Editing a nanobody against a zinc ribbon domain-containing protein

The target is a zinc ribbon domain-containing protein from Bacteroidota.

Target sequence: MDKELAKYIIKYYGGLLNDYERKAYQHILSMSKLGWRRKNKKLLKAYESKGWISTDPKVLELIKNGTEEFFRITAQRILNDHNEQIFINNCSKCKKLTRTPEARQCRHCGNKWFDESKPE

Starting nanobody sequence: QVQLQESGGGLVQAGGSLRLSCAASGSIDHVNQMGWYRQAPGKQRELVAHSLSPYFPLYADSVKGRFTISRDNAKNTVYLQMNSLKPEDTAVYYCNARVLRRFGKFRQYWGQGTQVTVSS

Modelled complex:
């Protein structure tokens, strides 16, 4: 699964994350916001006490190989378990992924797949 | 409305092969996603294979390496090549299409199903 598709699934279908994945995602966001400050042990303990980062081995296992791998594996699990709720909206002309599941036009080549002049 | 017509089911000996076809017709302006589900007696319908995008087929673990999904986009037809068939593959196989609607979210359409029976 490519990086763009993984981000698309998590952005628009993030309600399908399980509890461990939700905690892992929050952990990633918090560590990103901390930046260089994640070397400060007192600050980390404060974040942990608030549940903004996790020490749970199941959560840490999900992110052990980094953020991009977490998105890829998590998006794949969502597709495996919930594919019936997911619409991957590719352009019919250039085949590239559109911006949103409900997009009516390709952002890459301008192709439109509904006739706006027809009543509906 | 979208109509889906399956063909290619039947009786085959274990280790044999079958090829299923499903053609879509009707209001098919943006049919990006076509695939196959199956239902064995007494079991819930399960994913077999789905062409979720032009470059991303999804397979159930039980069929990986044995089944191959393919598409003819000009004919709005999806195929399922089933090799090394096992008695456990015995089920009714249903075609599924996901069609983006002009207003709102996508809708799913289902075929009538085709019986596949694998004898030992």
């Amino acid at each position: 699964m490519d990086k763009e598709l993984a981000k698309y699934i998590i952005k628009y279908y993030g309600g399908l994350l399980n509890d461990y994945e939700r905690k892992a995602y929050q952990h990633i966001l918090s560590m990103s916001k901390l930046g260089w400050r994640r070397k400060n042990k007192k600050l980390l303990k404060a974040y942990e006490s608030k549940g903004w980062i996790s020490t749970d081995p199941k959560v840490l296992e999900l992110i052990k190989n980094g953020t991009e791998e977490f998105f890829r594996i998590t998006a794949q699990r969502i597709l495996n378990d919930h594919n019936e709720q997911i619409f991957i909206n590719n352009c019919s002309k250039c085949k590239k992924l559109t911006r949103t599941p409900e997009a009516r036009q390709c952002r890459h080549c301008g192709n439109k797949w509904f006739d706006e002049s027809k009543p509906e | 409305q979208v109509q889906l017509q399956e063909s290619g089911g039947g009786l085959v000996q274990a280790g044999g092969s079958l090829r299923l076809s499903c053609a879509a017709s009707g209001s098919i302006d943006h049919v990006n996603q076509m695939g196959w589900y199956r239902q064995a007696p007494g079991k819930q319908r399960e994913l077999v294979a789905h062409s979720l995008s032009p470059y991303f087929p999804l397979y159930a673990d039980s069929v990986k390496g044995r089944f191959t999904i393919s598409r003819d986009n000009a004919k709005n037809t999806v195929y399922l090549q089933m090799n090394s068939l096992k008695p456990e593959d015995t089920a009714v196989y249903y075609c599924n299409a996901r069609v983006l609607r002009r207003f709102g979210k996508f809708r799913q359409y289902w075929g009538q199903g085709t019986q596949v029976t694998v004898s030992s």

All structures and binding outcomes here are computed predictions, not laboratory measurements.

The first variant changes Q to N at position 33 in CDR1, numbering sequentially along the chain. Predicted binding under this edit is improved. Both amides hydrogen-bond to the backbone of target I88 and lie against F87, though the shorter one stops packing against I88. Binder R98 gains a bond to the backbone of target I86, so shortening may let this stretch fit better. This variant becomes the current lead.

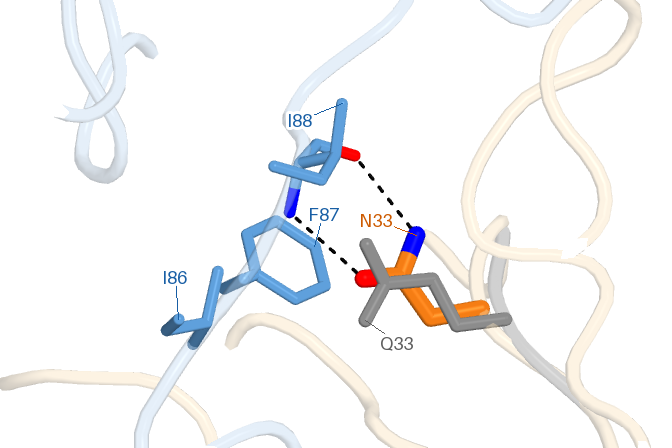
Q to N at position 33 beside target I86, F87 and I88, with the old side chain gray, the new one orange and target residues blue. Here and below, any dashes link polar atoms that lie close in one sampled model; the text follows the consensus of the predictions, so the two can differ.

The predicted affinity conferred by L to V at position 100 in CDR3 trails that of the current lead by a wide margin. Leucine spans target F87, E102 and F114, whereas valine reaches only F87. It is likely too short to fill this space, and leucine stays.

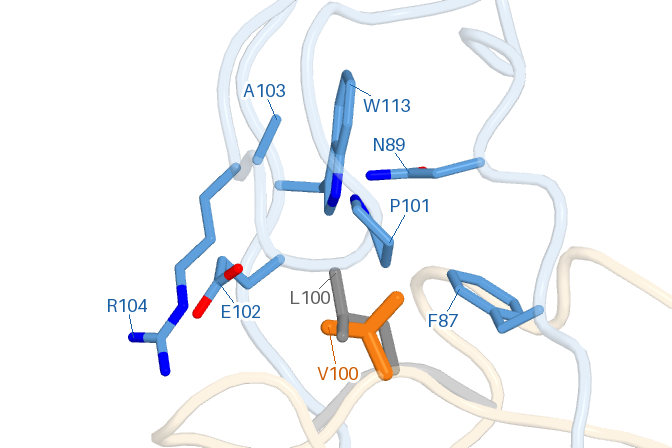
L to V at position 100, near target F87, E102 and W113.

With R to K at position 98 in CDR3 included, the binder is expected to track the current lead closely. Lysine keeps the positive charge and the hydrogen bonds to target N83 and the I86 backbone, which may explain the tie. The edit is not kept.

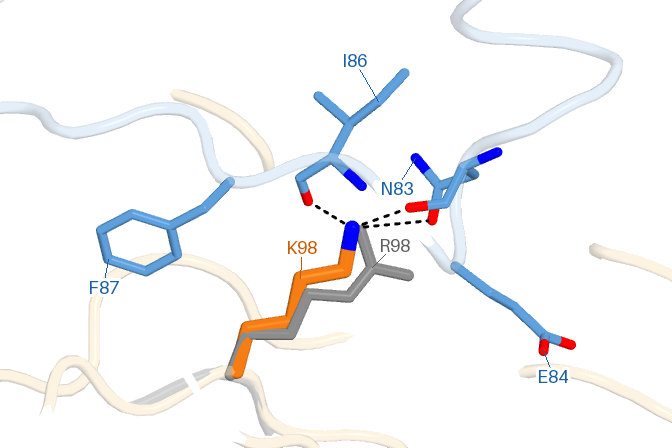
R to K at position 98, with target N83, E84, I86 and F87.

Changing R to N at position 102 in CDR3 is predicted to leave the binder holding the target less tightly. Arginine lies along target F114 and E116 and bonds to the backbone of D115, E116 and K118. Asparagine contacts only D115 and K118, suggesting that reach matters along the target's tail. Arginine stays.

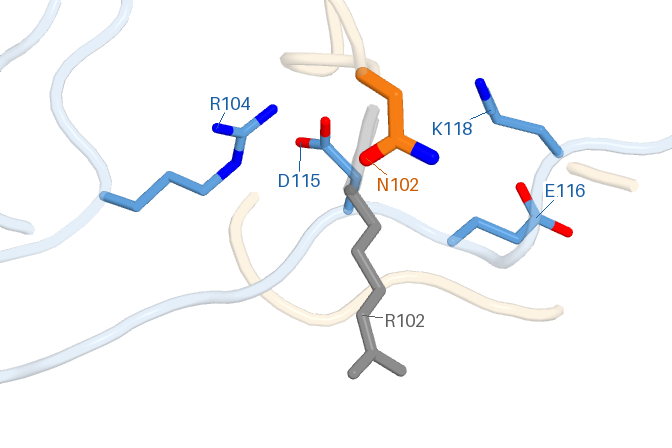
R to N at position 102, with the old binder overlaid on the new pose near target R104, D115, E116 and K118.

For the binder carrying N to S at position 32 in CDR1, modelled association is favored over the current lead. Serine keeps the bond to the backbone of target N90, adds one to that of I88 and rests against F87. A smaller residue plausibly sits closer to this loop. Binder R45 also gains a salt bridge to target E84. The edit joins N33 in the current lead.

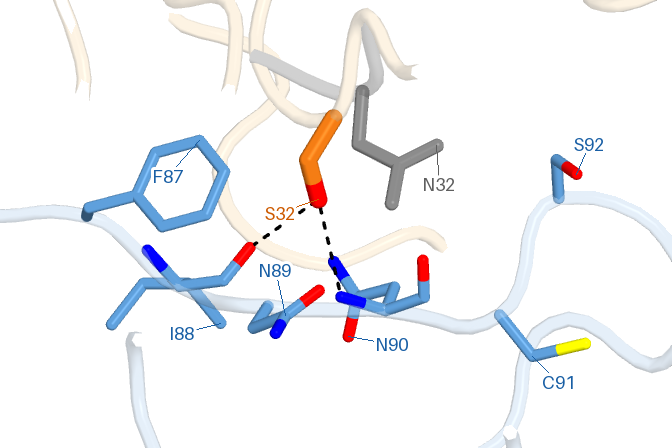
N to S at position 32, beside target F87, I88, N89 and N90.

With Q to L at position 108 in CDR3, computed binding comes out weaker than for the current lead. Leucine still touches target E84, but its nonpolar side chain cannot make glutamine's hydrogen bond to that residue's backbone. That loss is a likely cause, and the edit is dropped.

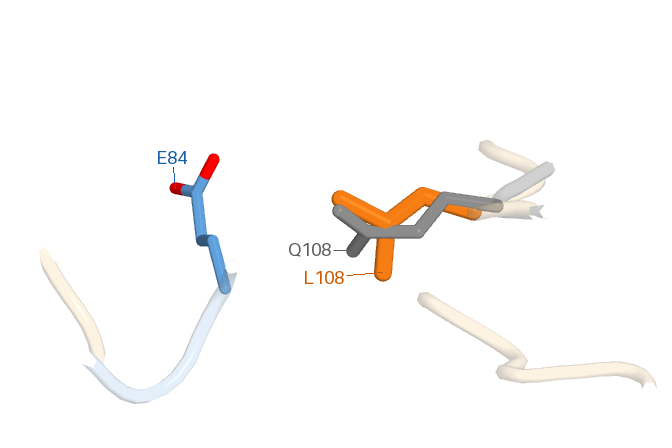
Q to L at position 108, next to target E84.

Predicted binding under L to V at position 100, now tried with S32 present, is severely impaired. Valine touches target F87 and F114 this time but again loses E102. The repeated penalty suggests that a short, beta-branched residue fits poorly here, and leucine remains.

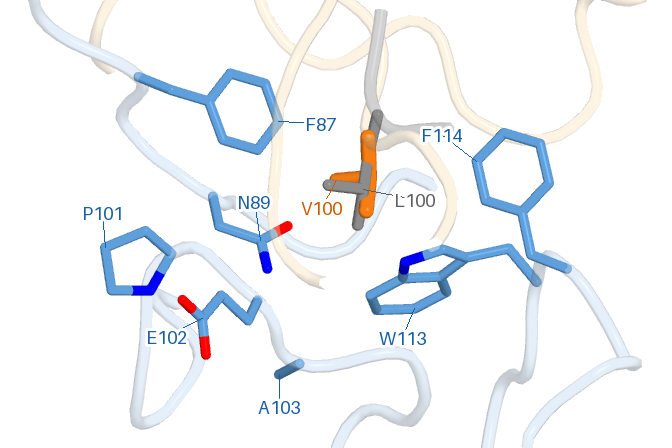
L to V at position 100, with target F87, E102, W113 and F114.

The computed affinity conferred by R to K at position 98, also retried alongside S32, roughly equals that of the current lead. Lysine gives up packing against target E84 but keeps the F87 contact and the bonds to the N83 and I86 backbone. The current lead is unchanged.

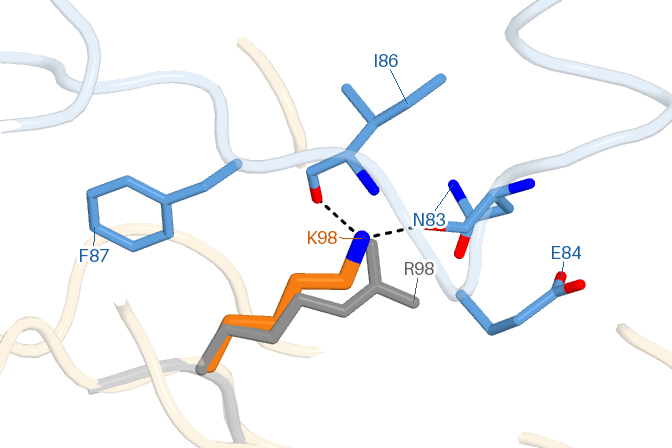
R to K at position 98, facing target N83, E84, I86 and F87.

When R to K at position 98 and Q to N at position 108 are both included, the binder is expected to outbind the current lead. K98 keeps its bonds to the target backbone and adds packing and a hydrogen bond at target N83, which binder H50 now touches too. N108 stops packing against target E84 but preserves the backbone bond that leucine lost. Lysine alone makes little difference, so the shorter amide appears to matter, though it may depend on lysine being present. Both edits are carried forward.

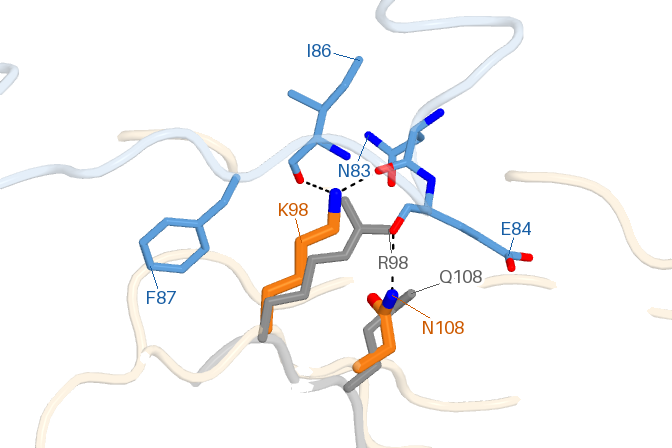
R to K at position 98 and Q to N at position 108, with target N83, E84, I86 and F87.

In the prediction, N to L at position 33 leaves the nanobody binding less tightly than the current lead. Leucine meets target F87 but forfeits the packing and backbone bond at I88, while binder H30 loses its bonds to target N89 and N90. This stretch of backbone seems to need a polar partner, and asparagine stays.

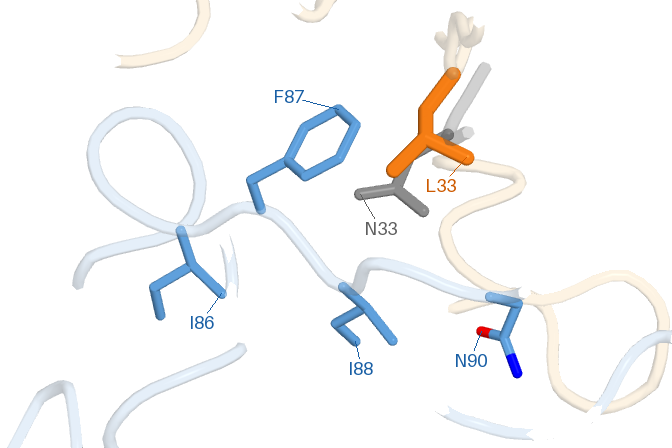
N to L at position 33, near target I86, F87, I88 and N90.

For the binder carrying L to F at position 52 in CDR2, predicted association is on par with the current lead. The ring keeps leucine's contacts with target L79 and I88 and adds L5, but binder F56 loses target M1, L5 and L79. The gain and loss may cancel, and the edit is set aside.

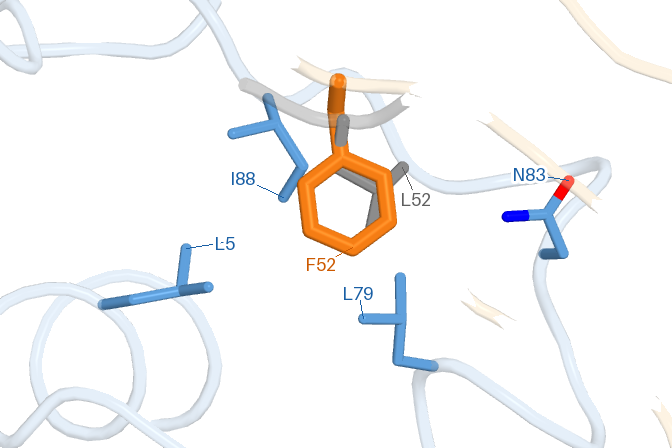
L to F at position 52, among target L5, L79, N83 and I88.

With L to Y at position 100, modelled binding comes out weaker than for the current lead. Tyrosine keeps target F87 and E102, bonds to the E102 backbone and reaches A103, R104 and W113. However, both it and binder R102 lose target F114. The added contacts apparently cannot make up for leucine's fit, so leucine is retained.

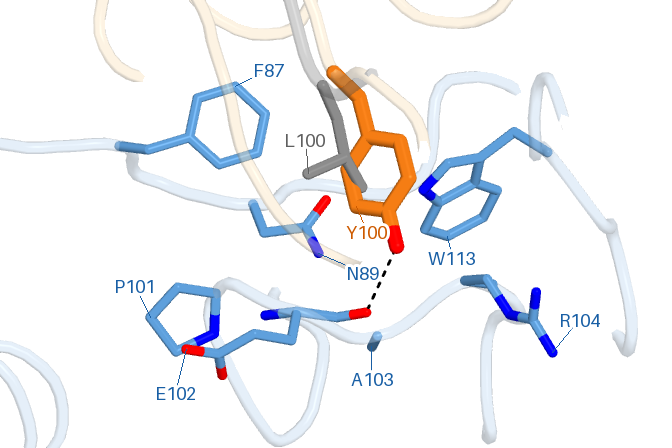
L to Y at position 100, with target F87, E102, A103, R104 and W113.

Predicted binding under R to S at position 101 in CDR3 is preserved. Either residue only grazes target F114, so length and charge here probably contribute little. The edit is not adopted.

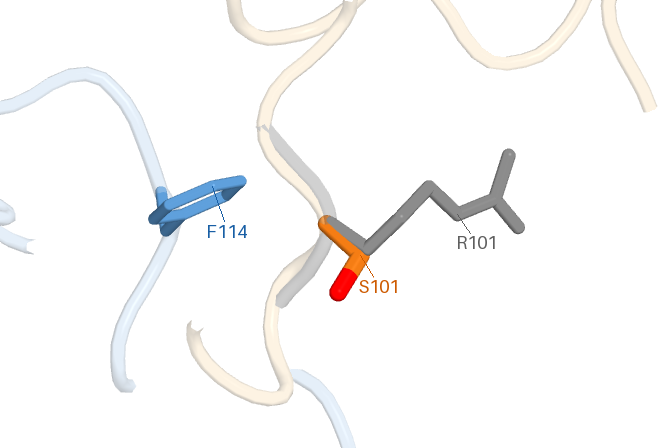
R to S at position 101, near target F114.

The predicted affinity conferred by S to A at position 32 together with V to S at position 99 in CDR3 about equals that of the current lead. Position 99 hardly meets target F87 before or after. A32 still rests against F87 but loses serine's bonds to the target backbone. This hints that serine's earlier benefit owes more to small size than to hydrogen bonding, although the paired edit leaves that uncertain. Neither edit is kept.

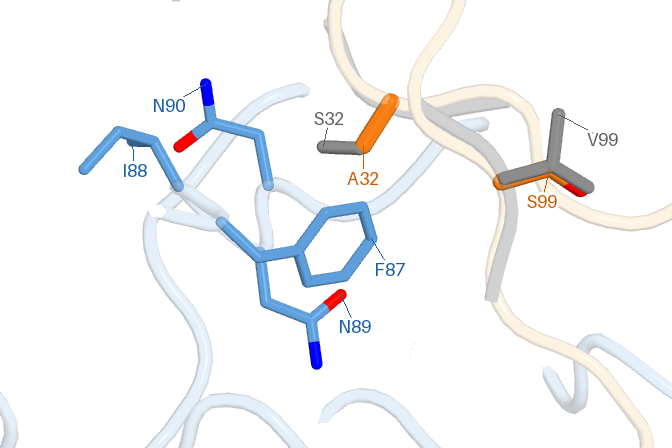
S to A at position 32 and V to S at position 99, with target F87, I88, N89 and N90.

With F to Q at position 56 in CDR2 included, the binder is expected to stay level with the current lead. Phenylalanine covers target M1, L5 and L79, whereas glutamine makes no lasting contact. Binder Y55 picks up target D2 and L5, perhaps compensating. Phenylalanine stays.

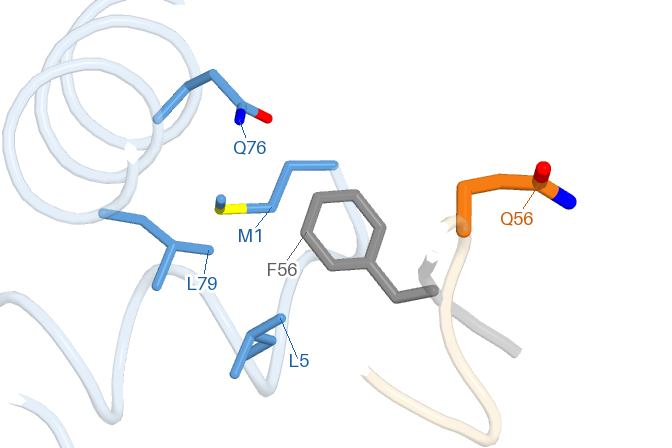
F to Q at position 56, near target M1, L5, Q76 and L79.

Changing F to G at position 103 in CDR3 is predicted to leave the binder holding the target about as tightly as the current lead does. Removing the ring ends a contact with target E120, at the end of the chain, which seems to be worth little. The edit is not carried forward.

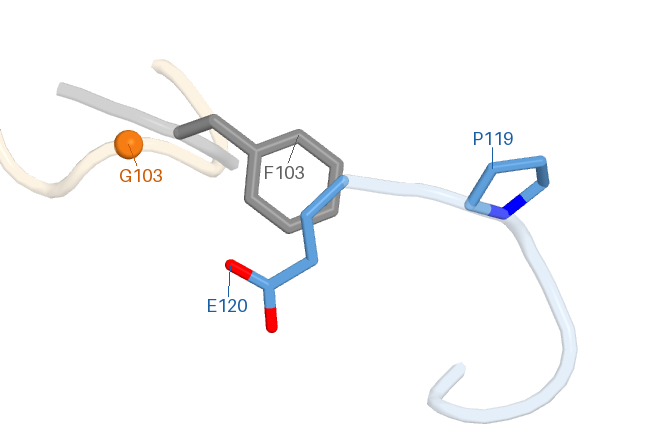
F to G at position 103, beside target P119 and E120.

The best design overall combines N to S at position 32, Q to N at position 33, R to K at position 98 and Q to N at position 108. Its predicted binding is far better than the starting nanobody's, and its interface is modelled with confidence.

Final sequence: QVQLQESGGGLVQAGGSLRLSCAASGSIDHVSNMGWYRQAPGKQRELVAHSLSPYFPLYADSVKGRFTISRDNAKNTVYLQMNSLKPEDTAVYYCNAKVLRRFGKFRNYWGQGTQVTVSS

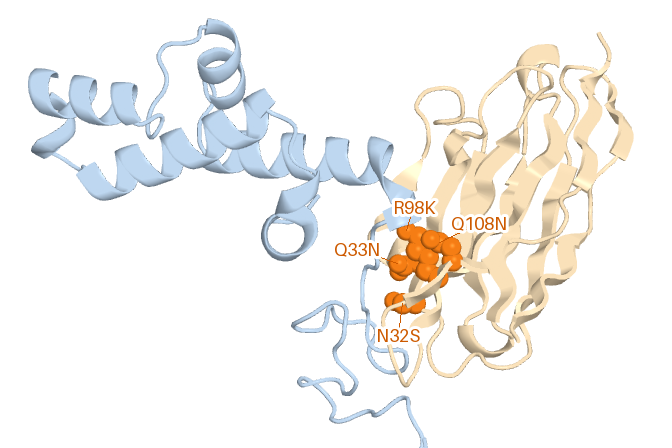
The final complex, with the target pale blue, the binder pale orange and side chains that differ from the start as orange spheres.

The predictions favor a binder that follows target N83 through N90, hydrogen-bonding to the backbone and packing around F87. On the binder, that means a small residue at position 32, asparagine at 33, and lysine at 98 paired with asparagine at 108. They also favor leucine at 100 to span target F87, E102 and F114, and arginine at 102 to reach along the target's tail.

The substitutions to avoid, by the same predictions, are leucine for the amides at 33 and 108, asparagine at 102, and tyrosine or especially valine at 100. Binder positions 52, 56, 99, 101 and 103 tolerate the edits tried but show no clear gain from them.